Q: The target is dTTP/UTP pyrophosphatase from Candidatus Cloacimonadota: MIHRFLENTKVVLASGSDRRRFLLQMMGVKPLVLPSSYAETPNGLPPAEQVIAHASAKARTVQQDLDPDCLVIGADTIVVIDKMILGKPRNAAEAREYLRLLSGRSHWVYTGICLLYKDHVSTGYRRTKVTFDSLTESDIEEYVATEEPMDKAGAYGIQGFGAQFITEIEGCYFNVMGFPLNLFYQLCREVMA

The starting minibinder is: SFEELVDKIREAIKENDLARGIELMFILADEYPDNQNTPEYEEVMEELEELYARLQKRKKKNQ

Predicted complex (target, then binder):
Amino acid sequence: MIHRFLENTKVVLASGSDRRRFLLQMMGVKPLVLPSSYAETPNGLPPAEQVIAHASAKARTVQQDLDPDCLVIGADTIVVIDKMILGKPRNAAEAREYLRLLSGRSHWVYTGICLLYKDHVSTGYRRTKVTFDSLTESDIEEYVATEEPMDKAGAYGIQGFGAQFITEIEGCYFNVMGFPLNLFYQLCREVMA
Amino acid sequence: SFEELVDKIREAIKENDLARGIELMFILADEYPDNQNTPEYEEVMEELEELYARLQKRKKKNQ
């Protein structure tokens, strides 16, 4: 169990995501939160490699200020549709554009995780297929007005108001929230072995 | 006490001593696990996060 495996470990989350913090707390892990100053930039890599590269860069940026005996967690989440990568919207207009693009279609959510512990590293990713119902313009306007889209890849979240847009998922629910817990536990066992 | 450790963390933050602030924060978490969901705990963690952000911004300017 995650809470037993990490009970004597100094855990640092290199992410400002309230959802990632919540998921760790739900597993009985209360991390120190030090959001990474790493600037996310497109790197031209395939989605799986991009989320791993960004998660790794976030974790390493924070690790350099810590004792080596801290477990440092980096993560990155993207939404992929039509070979386009949808990050966090820059403004409300871009959020509306993303929601129109996702409306009535399926897309992929990728989340990468990097764990750093002493001289060890483990990385991995998950991908989950998410299907949206057809959205009216009124749905889109009302959703954007909540401000929920603004800090989320693809301009939506599965755990809030955006939950009502989703007809089904194929894969890990927690991956869509931005932190695949089963992958995290696997990577913990690898990096601390 | 819990309150004494919080005060020491805030002193470290005032002195821009990130390493000491982090060390004390882990001690606070280990010694007072039942307080980890209190407003006081959340507030001091946010204060330490803000110190971290300020120091990272200074590093970029000095490069």

All structures and binding effects here come from prediction, not laboratory measurement.

Is the Leu18Phe/Phe26Ser/Leu48Asp design a stronger binder?

A: No, it is predicted to be far weaker, with no reliable bound arrangement. In the baseline, binder Phe26 in helix 2 rests against target Lys10, Val11, Val12, Leu32 and Cys70, while Leu18 and Leu48 only graze the target. Losing that aromatic ring may be costly, but the three changes cannot be separated.

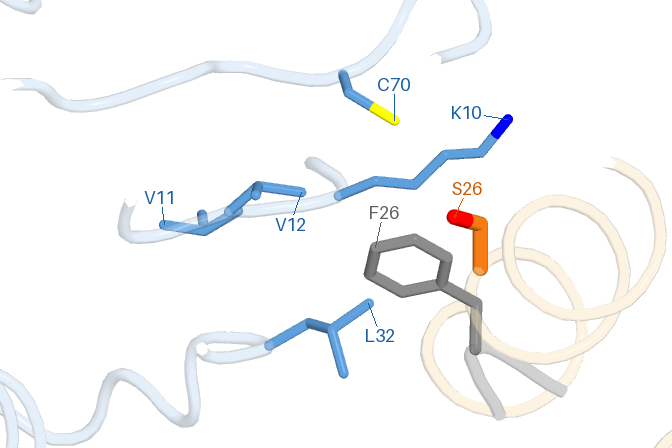
Phe26Ser near target Lys10, Val11, Val12, Leu32 and Cys70, with the old side chain gray, the new orange and target residues blue. Throughout, dashed lines are the polar contacts of just the one model drawn; the text counts only contacts that most of the models share.

Q: How would you classify the effect of Ala19Arg/Gln36Ile/Asn37Tyr on binding?

A: Predicted binding increases, making this the baseline. Where alanine made no lasting contact, Arg19 in helix 2 lies against target Leu66 and forms a salt bridge with Asp67. In the binder's loop, Ile36 keeps glutamine's contact with target Lys30, and Tyr37 covers Gln25 and Lys30, which asparagine hardly reached. Any of the three could contribute.

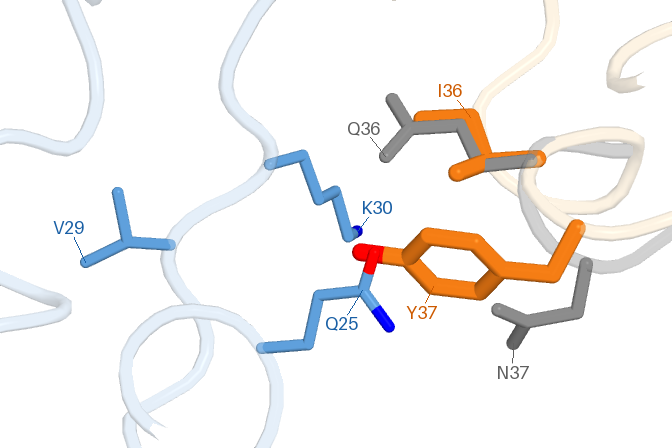
Gln36Ile and Asn37Tyr beside target Gln25, Val29 and Lys30.

Q: Does binding rise after Ile22Phe?

A: No, predicted binding falls sharply, and no convincing complex emerges. Binder Ile22 in helix 2 sits against target Leu32 and Leu66, where a bulky ring probably cannot fit.

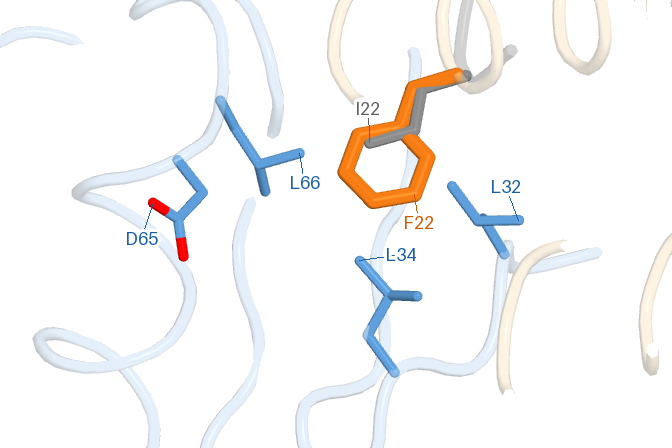
Ile22Phe among target Leu32, Leu34, Asp65 and Leu66.

Q: Does Met45Leu leave affinity intact?

A: No, computed affinity drops. Methionine in helix 3 rests on target Leu32, whereas leucine only brushes Arg21, Leu32 and Val33, perhaps lacking the reach. Despite some new packing elsewhere, binder Tyr52 loses its hydrogen bond to target Asp65.

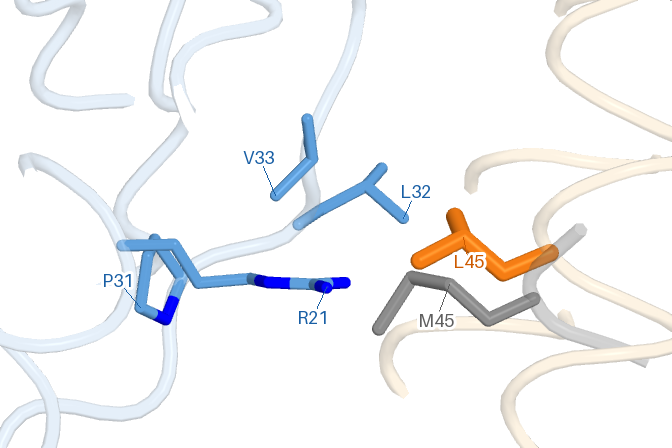
Met45Leu near target Arg21, Leu32 and Val33.

Q: Could Met45Glu weaken the interaction?

A: Unlikely; it is predicted to strengthen it, and becomes the baseline. Glutamate trades the Leu32 contact for a salt bridge with target Lys30, while binder Glu49 replaces Glu42 as the partner of target Arg21. A flexible acid seems to suit this positively charged patch.

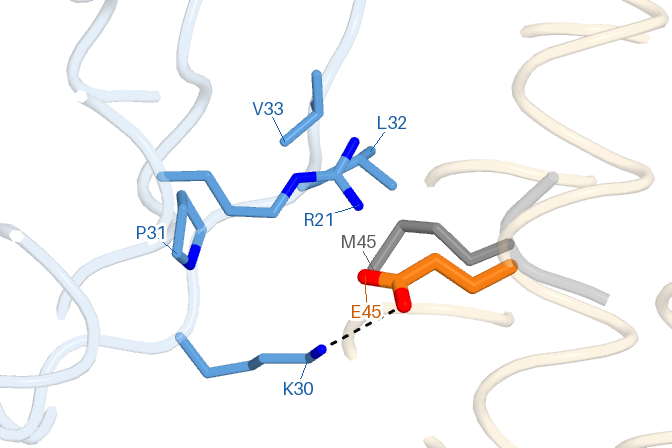
Met45Glu near target Arg21, Lys30 and Leu32.

Q: If built, would Tyr52Arg beat the baseline?

A: Probably not; it is expected to fall far short. Tyrosine in helix 3 lies against target Leu34 and Asp65, hydrogen bonding to the latter. Arginine touches both, adding a salt bridge to Asp65 and a hydrogen bond to the Pro35 backbone, but binder Glu45 and Glu49 lose their existing pairings. The ring's shape may matter more than the added charge.

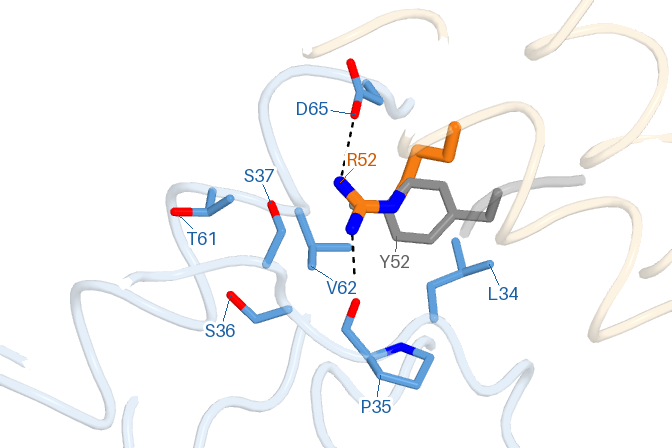
Tyr52Arg beside target Leu34, Pro35 and Asp65.

Q: Is Arg19Thr a stronger binder?

A: No, it is modelled as weaker. Arginine reaches the target's Gln64 backbone, Leu66 and Asp67, while the short threonine holds none of them. This suggests Arg19 contributes in its own right.

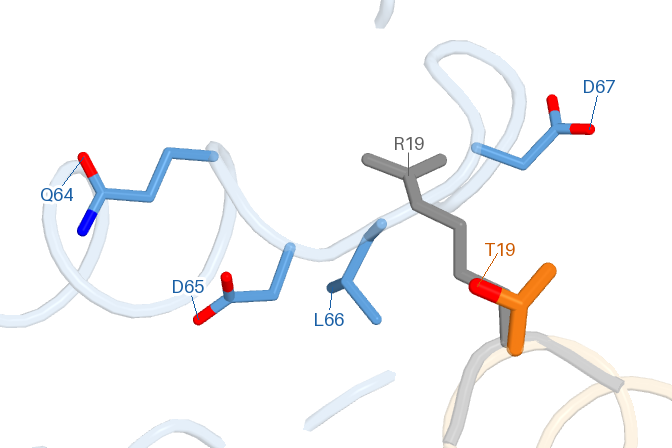
Arg19Thr opposite target Gln64, Leu66 and Asp67.

Q: Is binding increased, decreased or unchanged by Arg19Phe/Gln56Glu/Lys60Asn?

A: Decreased, in the prediction. Phe19 gives up arginine's salt bridge and hydrogen bond. In helix 3, Glu56 keeps glutamine's hydrogen bond to target Ser37 but puts negative charge beside Asp65, its other former partner. Asn60 loses lysine's bond to the Ser37 backbone. No single change can be blamed.

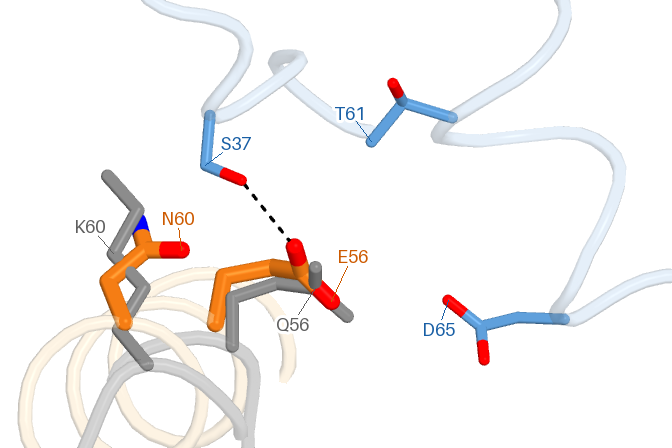
Gln56Glu and Lys60Asn near target Ser37, Thr61 and Asp65.

Q: Does binding go up with Glu23Arg?

A: Yes, predicted binding rises, and this becomes the baseline. Glutamate in helix 2 had no stable partner, whereas arginine forms a salt bridge with target Asp67. Matching that acidic loop apparently outweighs losing binder Tyr52's hydrogen bond to target Asp65.

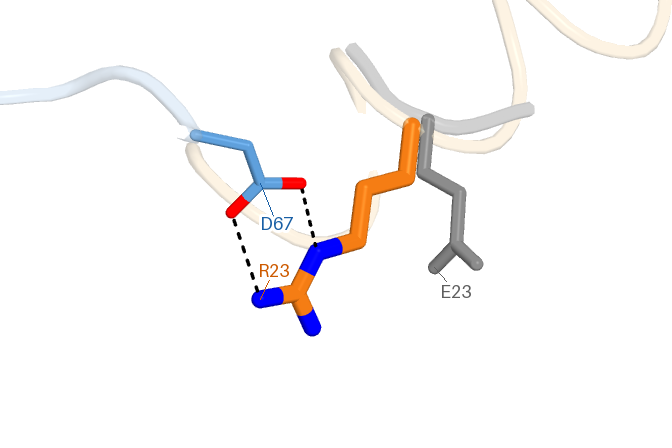
Glu23Arg facing target Asp67.

Q: Does affinity survive Gln56Ile intact?

A: No, predicted affinity drops. Isoleucine still touches target Ser37 but cannot make glutamine's hydrogen bonds to Ser37 and Asp65, which likely explains the loss.

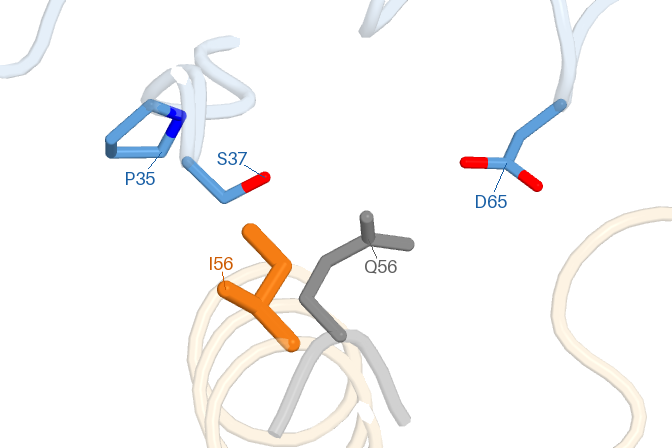
Gln56Ile near target Pro35, Ser37 and Asp65.

Q: Might Glu49Gln weaken the interaction?

A: Unlikely; predicted binding stays similar, and the baseline stands. Like glutamate, glutamine in helix 3 lies against target Pro35, and it adds a hydrogen bond to the Val33 backbone. Binder Tyr41 and Glu45 lose their hold on target Lys30, so gains and losses may cancel.

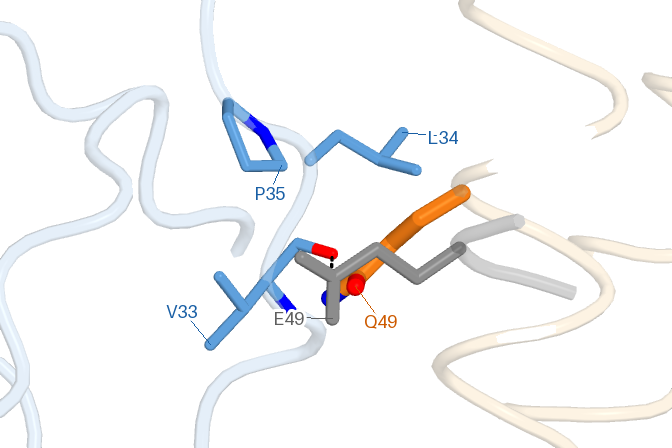
Glu49Gln alongside target Val33, Leu34 and Pro35.

Q: Would Glu49Ala outperform the baseline if made?

A: Probably not; it is expected to bind less well. Alanine scarcely reaches target Pro35, and the same Lys30 contacts disappear. Since glutamine is tolerated, length seems more important here than charge.

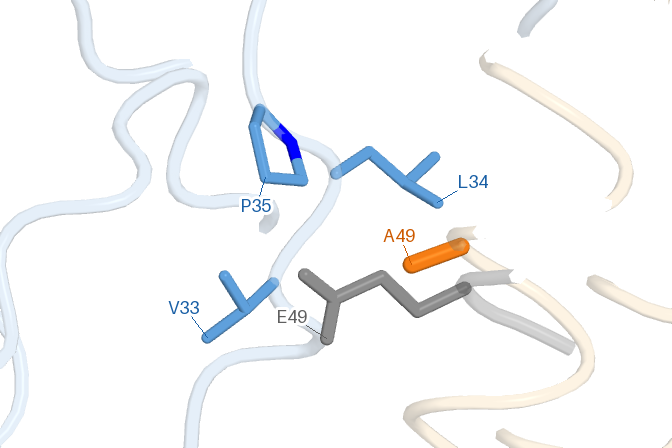
Glu49Ala alongside target Val33, Leu34 and Pro35.

Q: Does Ile22Val make a stronger binder?

A: Yes, it is predicted to be stronger and becomes the baseline. Valine keeps isoleucine's contacts with target Leu32 and Leu66, and binder Tyr52 now reaches target Val62. Given the phenylalanine result, a smaller side chain may let the surfaces settle together.

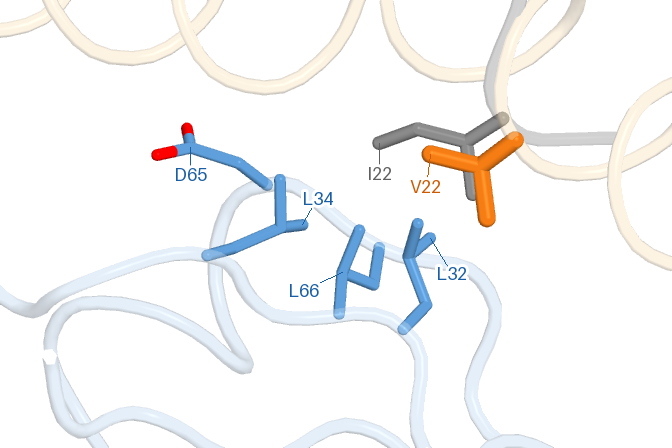
Ile22Val among target Leu32, Leu34, Asp65 and Leu66.

Q: How would you classify Leu18Met?

A: Predicted binding is essentially unchanged, so the baseline keeps leucine. Leucine in helix 2 skims target Asp65 and Leu66; methionine leans on Leu34, and binder Tyr52 regains its hydrogen bond to target Asp65. Neither brings a clear benefit.

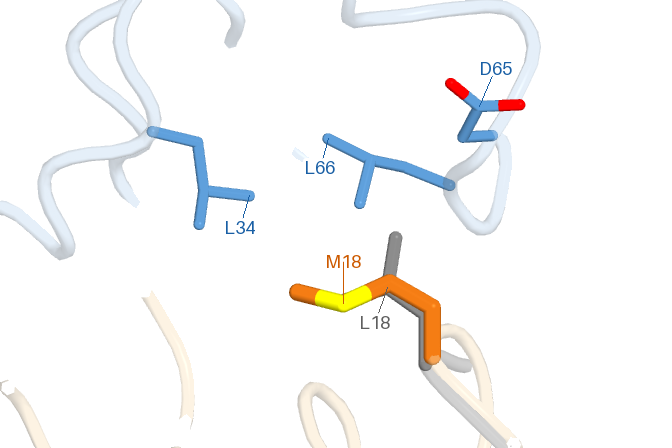
Leu18Met near target Leu34, Asp65 and Leu66.

Q: Does binding rise after Leu18Lys?

A: No, computed binding falls steeply. Lysine turns leucine's faint contact with target Asp65 into a salt bridge, but binder Tyr52 no longer rests against that aspartate. Lysine may compete with the ring or be costly to partly bury.

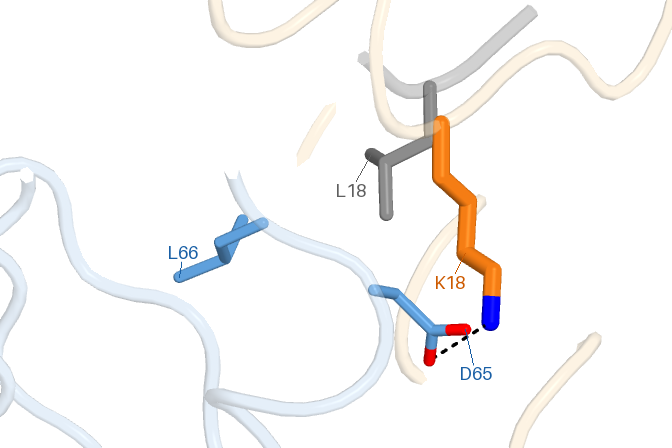
Leu18Lys beside target Asp65 and Leu66.

Q: Does Ile36Asp preserve affinity?

A: No, modelled affinity drops. Both side chains touch target Lys30 from the binder's loop, and aspartate forms no salt bridge despite the opposite charge. The contacts alone do not explain the decline.

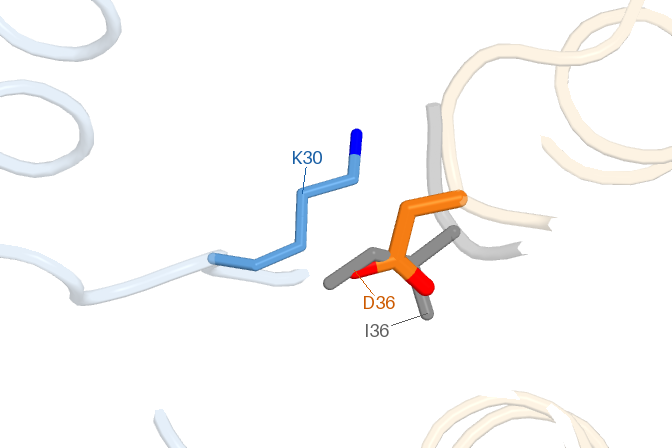
Ile36Asp beside target Lys30.

Q: Which design is best overall?

A: The one carrying Ala19Arg/Ile22Val/Glu23Arg/Gln36Ile/Asn37Tyr/Met45Glu, predicted to bind far better than the start, with a confidently modelled interface: SFEELVDKIREAIKENDLRRGVRLMFILADEYPDNIYTPEYEEVEEELEELYARLQKRKKKNQ

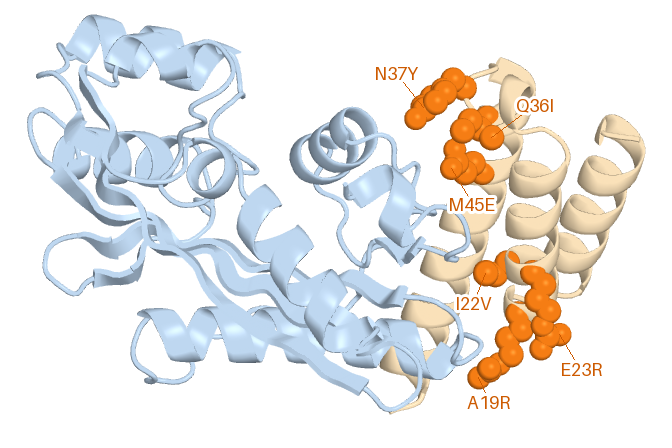
The final complex, with the target pale blue, the binder pale orange and side chains that differ from the start as orange spheres.

Q: What does this target want from a binder?

A: The predictions favor a nonpolar center flanked by matched charges. Centrally, binder Val22 fits target Leu32 and Leu66, Phe26 covers Lys10, Val11, Val12 and Leu32, and Tyr52 meets Leu34, Val62 and Asp65.

On one flank, binder Arg19 and Arg23 pair with target Asp67, and Lys59 with Asp65, while Gln56 and Lys60 hydrogen bond to target Ser37. On the other, binder Glu45, Ile36, Tyr37 and Tyr41 surround target Lys30. Binder position 49 prefers glutamate or glutamine, long enough to reach target Pro35.

The predictions disfavor bulk at binder position 22, short side chains at 19 and 49, leucine at 45, aspartate at 36 and losing hydrogen bonds at 56. Lysine at 18 and arginine at 52 fare much worse despite pairing with target Asp65, so a new salt bridge is no guarantee of improvement.